# Design review of a minibinder against glutaredoxin

The target was a glutaredoxin from Pseudomonadota.

Target sequence: MQFEVYSSGRCPFCLLARRLLNQRGYPFAEYAVDREPGLRAEMEQRAAGRSSVPQIFLGDTHIGGFDELQAMDSNGQLARLASEAGLEAPTDNASG

Starting binder sequence: SREIRLIMRDFIVKLGRQVGLDVAESDADEVIYKAVNRGVPVARAIREVVEPRYGGKLVEKLTEPRHLRVLNALAEEIKAAEQ

Predicted structure:
């Protein structure tokens, strides 16, 4: 199971989402909706019609955009969700 | 880091358009230069560059908490990439 980020170029919130996931050591796949035909439609279908970037998923779980990702990170839910999905942040006294 | 600078510039210009102003790219670059290269707090850099040229309405837009969080994070990413 892996994080997936739908993004576009010159997107400040997409950069912040990538930064957060990298800081926590969670690997992710990135889908650039502005570079491949059909990715925006795919994102909209998976995100229940939302068309803004970023859209973040963990497996089939829709996390939302950056604000939702940040809120889940701040309240500990992101770490619990990642642990339940079998992901571990690096813990050898170096995060990331 | 040039990509992150472009992201920050574009965001400033976009927010200007949301209040009906066409912010020159060179003015956005000056805000970035002050924040990143001169170590001026981003909110102060905005006031110093933006207020005399565009007025307080744009300053208020750029310094809204959500926008200022983004601008601060982008400035920090540029500094980290260029050290």
């Amino acid at each position: 199971m892996q994080f997936e980020v739908y993004s576009s170029g010159r997107c400040p919130f997409c950069l912040l989402a990538r930064r957060l996931l990298n800081q926590r050591g969670y690997p992710f796949a990135e889908y650039a909706v502005d570079r491949e035909p059909g990715l925006r439609a795919e994102m909209e279908q998976r995100a229940a019609g939302r068309s803004s970037v970023p859209q973040i998923f963990l497996g089939d779980t829709h996390i939302g955009g950056f604000d939702e990702l940040q809120a889940m990170d701040s309240n500990g839910q992101l770490a619990r969700l990642a642990s339940e999905a079998g992901l571990e942040a690096p813990t050898d006294n170096a995060s990331g | 880091s040039r990509e992150i600078r472009l992201i920050m510039r574009d965001f400033i210009v976009k927010l200007g358009r949301q209040v009906g102003l066409d912010v020159a790219e060179s003015d956005a670059d000056e805000v970035i230069y002050k924040a990143v290269n001169r170590g001026v707090p981003v909110a102060r850099a905005i006031r110093e560059v933006v207020e005399p040229r565009y007025g307080g309405k744009l300053v208020e837009k750029l310094t809204e908490p959500r926008h200022l969080r983004v601008l601060n994070a982008l400035a920090e990413e540029i500094k980290a990439a260029e050290q």

All structures and binding outcomes below were predicted by computation, and none was measured.

## The contact faces of binder helices 1 and 5

Step 1 changed the binder's isoleucine 7 to arginine, arginine 66 to valine and arginine 69 to histidine. This binder was predicted to engage the target far less tightly than the starting design. Ile7, on helix 1, had rested against the target's Arg10 and Pro12. On helix 5, Arg66 had covered target Phe13 and formed a salt bridge with Asp67, while Arg69 had only grazed target Gln70. The variant could not be placed reliably, so charge repulsion near Arg10 and loss of the salt bridge were only plausible causes.

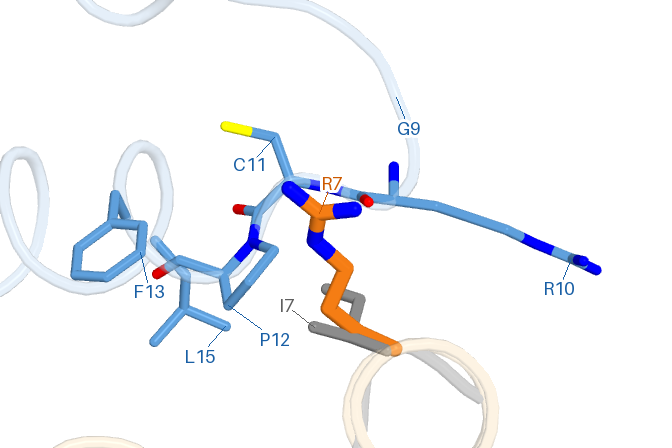
Isoleucine 7 to arginine, overlaid on the earlier design's pose, with the old side chain gray, the new one orange and target residues, including Arg10 and Pro12, blue. Dashes in these pictures mark polar contacts in a single prediction; the discussion ignores those that don't recur across predictions.

Step 2 changed phenylalanine 11 to valine and glutamate 77 to asparagine. The variant was expected to lose much of its affinity, and no dependable complex emerged. Binder Phe11, on helix 1, had lain against target Pro12, and Glu77, on helix 5, had paired with target Arg19. Valine offers less surface than an aromatic ring, and asparagine is shorter than glutamate and uncharged, so either could have contributed.

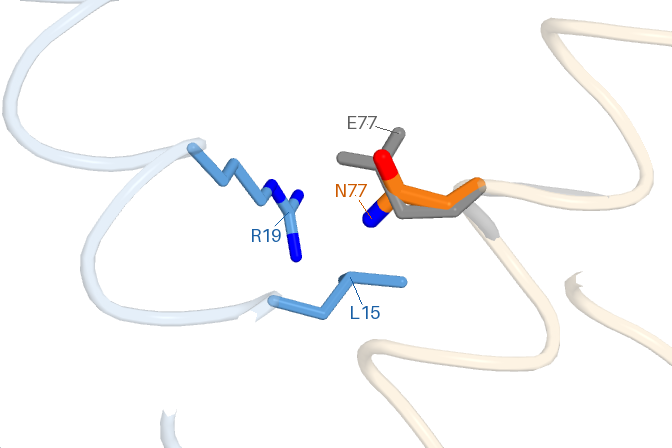
Glutamate 77 to asparagine, overlaid on the earlier design's pose, near target Leu15 and Arg19.

Step 3 changed leucine 6 to glutamate, valine 70 to tryptophan and alanine 73 to glutamine. Together, these appeared to disfavor binding strongly in the prediction, which left the binder's placement uncertain. Leu6 had leaned on target Arg10, Val70 on target Phe13 and Leu16, and Ala73 on that same leucine. The larger side chains at 70 and 73 may have kept helix 5 from approaching this hydrophobic patch.

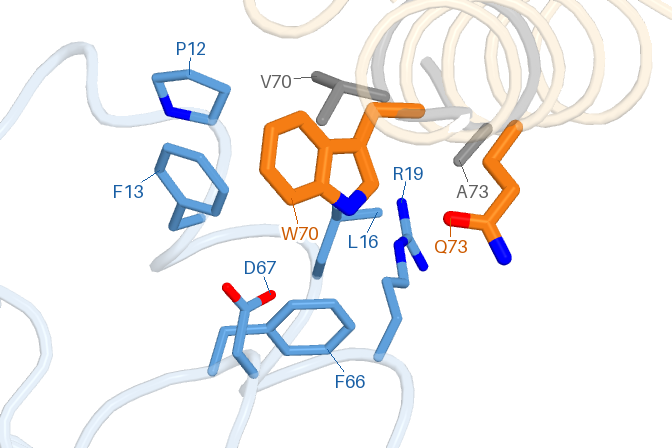
Valine 70 to tryptophan and alanine 73 to glutamine, with target residues including Phe13, Leu16 and Arg19.

Step 4 changed only phenylalanine 11 to isoleucine. The binder bearing it was modelled as engaging far less tightly than the start, still the best design so far. With the ring that had met target Pro12 gone, no trustworthy pose remained. Aromatic faces stack well against proline, and hydrophobicity alone seemed a poor substitute.

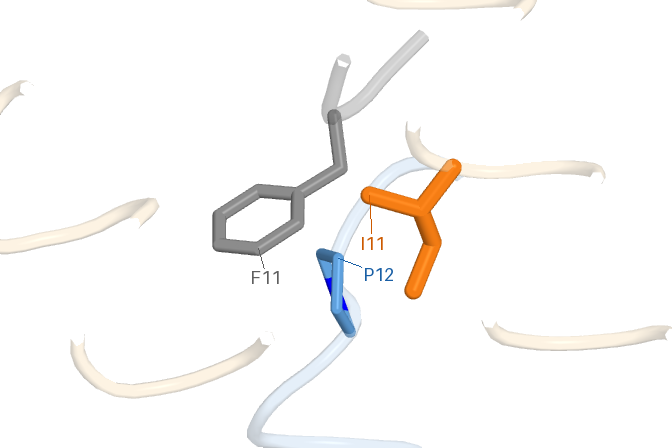
Phenylalanine 11 to isoleucine beside target Pro12.

Step 5 changed isoleucine 4 to methionine and arginine 66 to asparagine. The variant was predicted to lose affinity. Ile4, on helix 1, had contacted target Leu15, and Arg66 had served both Phe13 and Asp67 on the target. The new contacts could not be assigned, but asparagine lacks the length and charge for that double role. A cost from methionine could not be excluded.

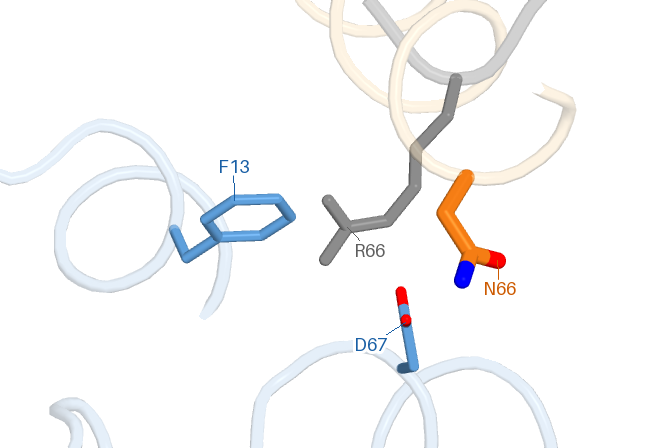
Arginine 66 to asparagine beside target Phe13 and Asp67.

Step 6 changed valine 42 to leucine and glutamate 64 to serine. The pair appeared binding-neutral in the prediction. Position 42 lay in binder helix 3 and position 64 in a loop, and neither kept a consistent contact with the target before or after. The starting design was retained.

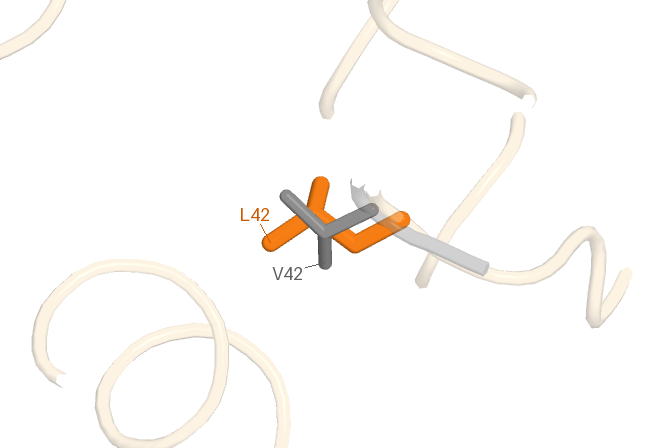
Valine 42 to leucine, with no target residue near enough to draw.

## Helix 5 and the target's helical surface

Step 7 changed arginine 69 to leucine and valine 70 to alanine. This binder was predicted to engage more tightly than the start and became the best design so far. Where Arg69 had brushed target Gln70, Leu69 lightly touched both Gln70 and Phe66. Ala70 kept valine's contact with target Phe13 but not with Leu16. A nonpolar residue near Phe66 may have suited that surface, or a smaller one at 70 may have eased the fit, but the two effects were not separated.

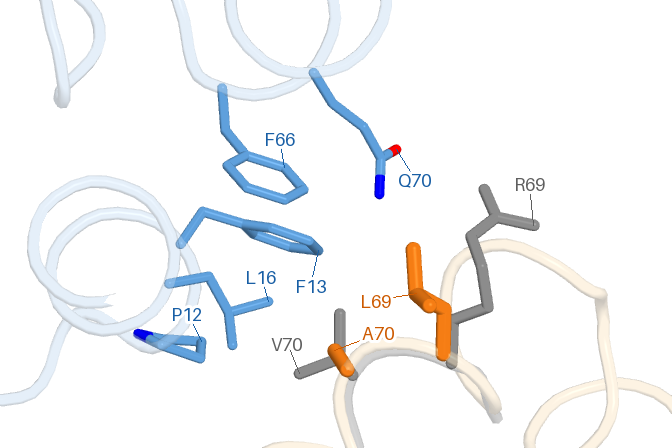
Valine 70 to alanine and arginine 69 to leucine, with target residues including Phe13, Leu16, Phe66 and Gln70.

Step 8 changed alanine 73 to methionine and glutamate 77 to glutamine. The variant was computed to lose affinity and was set aside. Ala73 had only skimmed target Leu16 and Arg19, whereas Met73 pressed against target Leu16 and Phe66. Gln77 still lay against Arg19, but a hydrogen bond replaced the salt bridge, and binder Leu74 lost contact with target Leu15. The missing charge, or displacement by the bulkier methionine, may have outweighed the added packing.

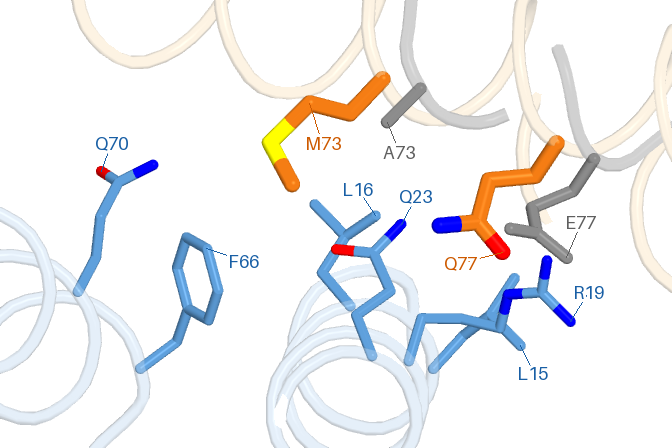
Glutamate 77 to glutamine and alanine 73 to methionine, with target residues including Leu16, Arg19 and Phe66.

Step 9 changed leucine 74 to isoleucine. Taken on its own, the mutation appeared to favor binding in the prediction, and it was carried forward. The side chain switched partners from target Leu15 to Pro12. Binder Ala73 settled against target Leu16, while Arg66 stopped packing against target Asp67 but kept its salt bridge. Isoleucine branches closer to the backbone than leucine, so shape probably mattered more than size.

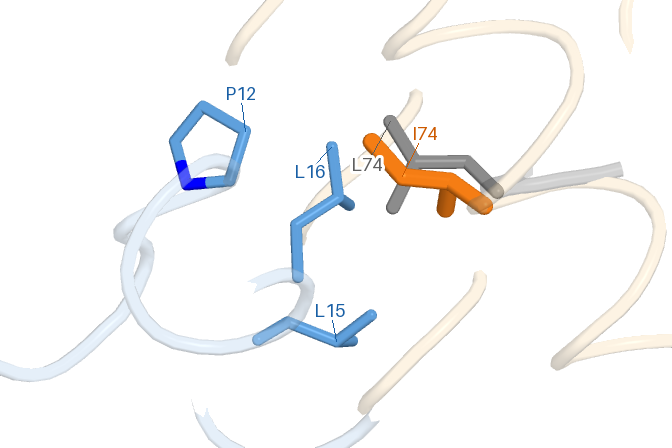
Leucine 74 to isoleucine among target Pro12, Leu15 and Leu16.

## Helix 1 around target Arg10 and Pro12

Step 10 changed leucine 6 to aspartate. The binder was predicted to engage about as tightly as the best design so far, and leucine stayed. Asp6 preserved the packing against target Arg10 and added a salt bridge to it, while binder Glu76 gained one with target Arg19. Exposed ion pairs often yield little because water already solvates both partners, which may explain the unchanged outcome.

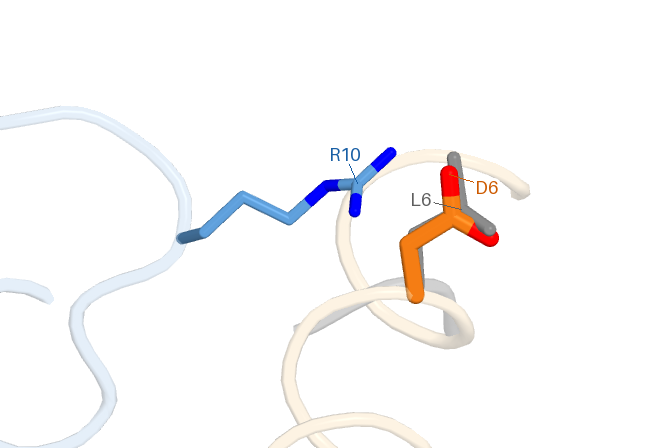
Leucine 6 to aspartate beside target Arg10.

Step 11 changed leucine 6 to glutamine, aspartate 10 to proline and glutamate 76 to valine. A large loss of affinity was predicted, with no credible bound arrangement. Binder Leu6 and Asp10 had held target Arg10 through packing and a salt bridge respectively, and Glu76 had just reached target Arg19. Proline was the likeliest cause, since it removes the charge and disrupts helical hydrogen bonding, but it was not tested alone.

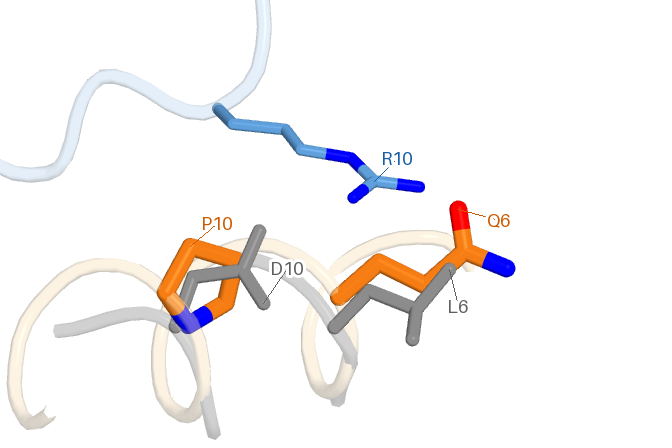
Aspartate 10 to proline and leucine 6 to glutamine beside target Arg10.

Step 12 changed leucine 6 to isoleucine, phenylalanine 11 to glutamine and leucine 69 to phenylalanine. As modelled, the combination appeared to disfavor binding. Ile6 made only slight contact with target Arg10, and the binder's Arg9 brought a like charge close to it. Phe11 had by now covered target Pro12 and Phe13, but Gln11 kept only the proline. Phe69 packed more extensively than leucine, against target Leu16, Phe66 and Gln70, so the losses along helix 1 seemed the likelier explanation.

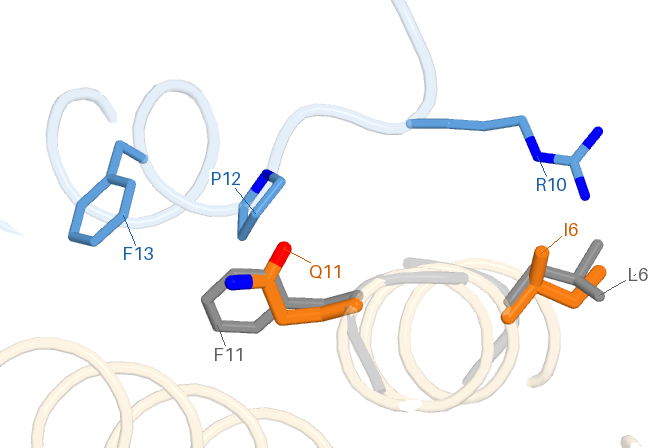
Phenylalanine 11 to glutamine and leucine 6 to isoleucine, with target Arg10, Pro12 and Phe13.

Step 13 changed isoleucine 7 to valine. The binder was expected to hold the target about as tightly as the best design so far, and the mutation was not kept. The shorter side chain gave up target Arg10 but stayed against Pro12 and Leu15, suggesting that these nonpolar contacts were the more important part of isoleucine's role.

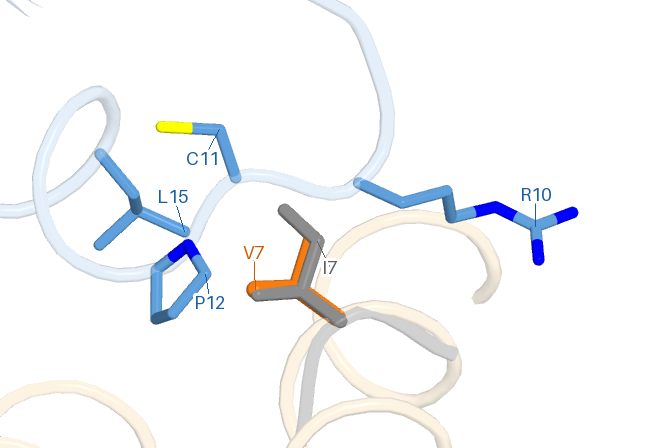
Isoleucine 7 to valine, with target Arg10, Cys11, Pro12 and Leu15.

Step 14 changed phenylalanine 11 to tyrosine and leucine 69 to alanine. The variant was predicted to keep about the same affinity and was not adopted. Tyr11 preserved the contacts with target Pro12 and Phe13, consistent with a preference for an aromatic ring. Ala69 lost leucine's faint contacts with target Phe66 and Gln70. Elsewhere, binder Ile74 picked up target Leu15 and Ala73 released target Leu16, shifts that may have offset each other.

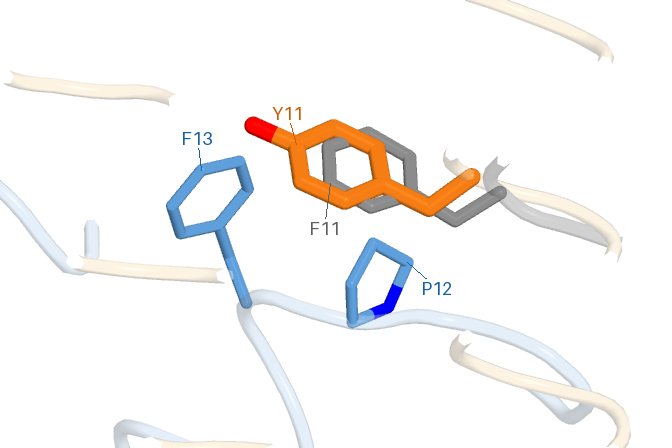
Phenylalanine 11 to tyrosine beside target Pro12 and Phe13.

Step 15 changed leucine 6 to asparagine, isoleucine 7 to phenylalanine and arginine 66 to glutamine. Together they appeared to weaken predicted binding greatly, and the complex could not be modelled with confidence. Leu6 had contacted target Arg10, and Ile7 had fitted among target Arg10, Pro12 and Leu15, where a rigid ring may have been too bulky. Glutamine also lacked the charge that had tied Arg66 to target Asp67. Every replacement of Arg66 had fared worse, though always alongside other mutations.

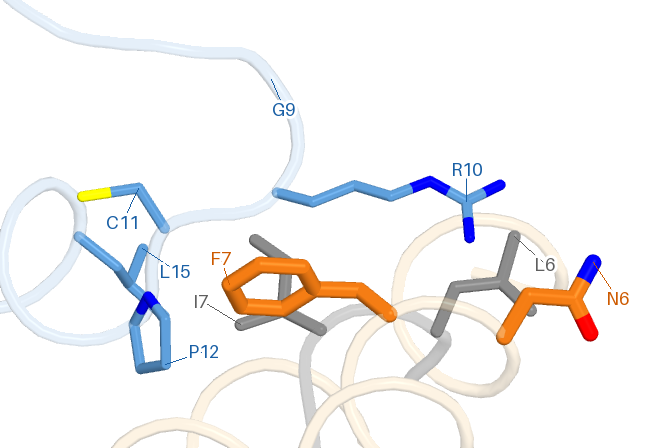
Isoleucine 7 to phenylalanine and leucine 6 to asparagine, with target residues including Arg10, Pro12 and Leu15.

Step 16 changed phenylalanine 11 to threonine. The binder was predicted to engage far less tightly than the best design so far. Thr11 still met target Pro12 but no longer reached Phe13. Like valine and isoleucine, threonine branches near the backbone and has no broad, flat face, which this site seemed to prefer.

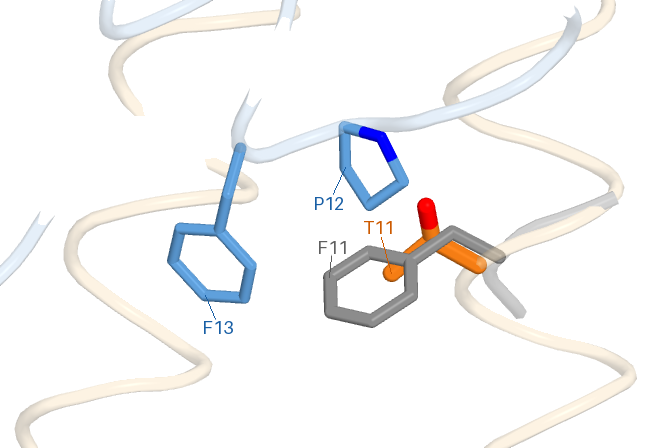
Phenylalanine 11 to threonine beside target Pro12 and Phe13.

Step 17 changed isoleucine 4 to leucine, isoleucine 7 to methionine and proline 52 to lysine. The variant was predicted to gain affinity, and all three mutations were carried forward. Met7 retained target Arg10, Pro12 and Leu15 and added Cys11. Leu4 touched target Leu15 more lightly than isoleucine had, and position 52, in helix 3, had no lasting target contact in either form. On helix 5, Leu69 gained packing against target Leu16 and Phe66, Glu76 paired with target Arg19, and Ala73 left Leu16. Methionine's flexible reach offered the most direct explanation, but the other mutations may have contributed.

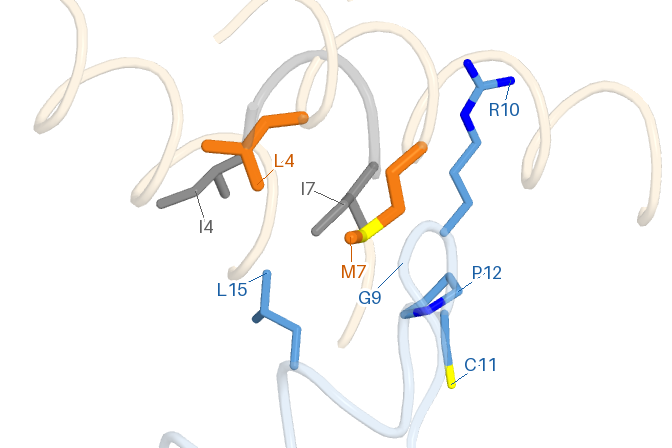
Isoleucine 7 to methionine and isoleucine 4 to leucine, with target residues including Arg10, Cys11, Pro12 and Leu15.

## The charged edges and neighboring positions

Step 18 changed aspartate 10 to glutamate and alanine 73 to arginine. The pair appeared to disfavor binding in the prediction and was dropped. Glu10 kept the salt bridge with target Arg10 and added packing against it. Ala73 had rested on target Arg19, and Arg73 extended that contact to target Leu15 and Leu16 but put a positive charge beside Arg19. Binder Glu76 lost its salt bridge there, and Ala70 lost contact with Leu16. Repulsion and crowding at 73 were the more plausible causes.

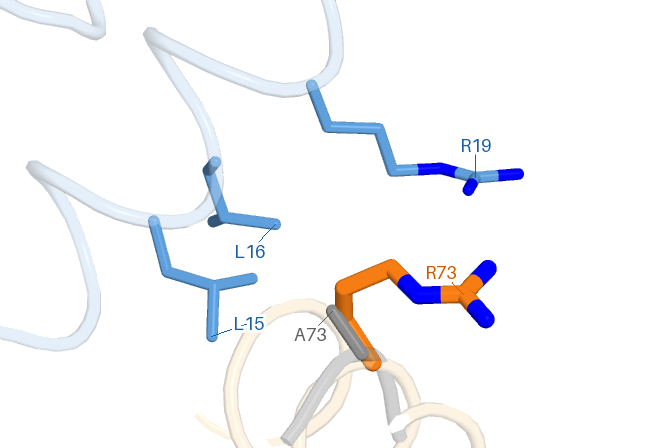
Alanine 73 to arginine among target Leu15, Leu16 and Arg19.

Step 19 changed the binder's valine 13 to isoleucine. This binder was computed to engage about as tightly as the best design so far, so valine stayed. Although on helix 1, neither side chain made a persistent target contact, which probably explained the indifference.

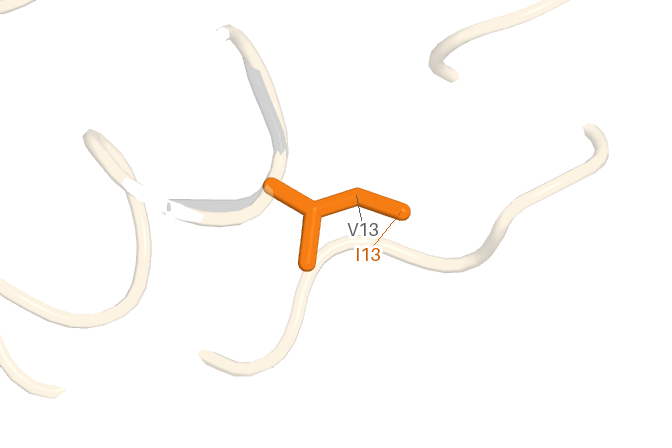
Valine 13 to isoleucine, with no target residue near enough to draw.

## The whole interface

The best design overall came from step 17 and was predicted to bind far better than the start, with a confidently modelled interface. It carried isoleucine 4 to leucine, isoleucine 7 to methionine, proline 52 to lysine, arginine 69 to leucine, valine 70 to alanine and leucine 74 to isoleucine.

Final binder sequence: SRELRLMMRDFIVKLGRQVGLDVAESDADEVIYKAVNRGVPVARAIREVVEKRYGGKLVEKLTEPRHLLALNAIAEEIKAAEQ

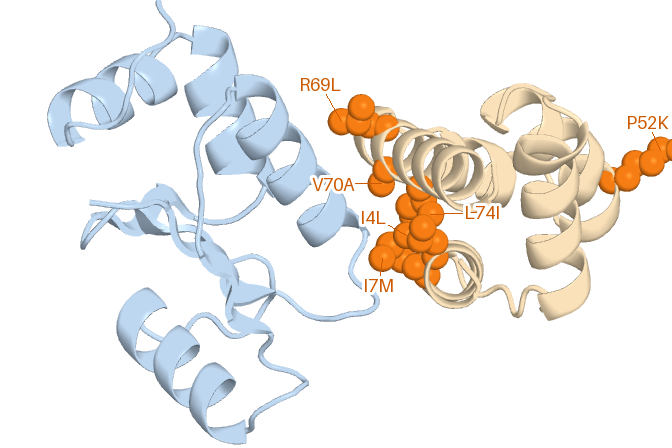
The final complex, with the target pale blue, the binder pale orange and the side chains that differ from the start as orange spheres.

The predictions favored a nonpolar center built around target Pro12. The clearest preference was an aromatic ring at binder position 11, covering target Pro12 and Phe13, followed by isoleucine over leucine at 74. Position 7 suited a nonaromatic hydrophobic residue, with methionine in the best combination. Along helix 5, the favored design placed Leu69 against target Leu16 and Phe66 and kept positions 70 and 73 small, though this evidence came from combined mutations.

Around that center, the favored design complemented the target's charges. Binder Glu3 and Asp10 paired with target Arg10, and Glu76 and Glu77 with target Arg19. Binder Arg66 paired with target Asp67 while lying against Phe13. A further acid at position 6 brought no predicted gain.

The predictions argued most directly against isoleucine or threonine at binder position 11. More tentatively, because the mutations came in groups, they argued against valine or glutamine there, arginine or phenylalanine at 7, proline at 10, bulk at 70 or 73, a positive charge beside target Arg19, and removal of the binder's charges at 66 and 77.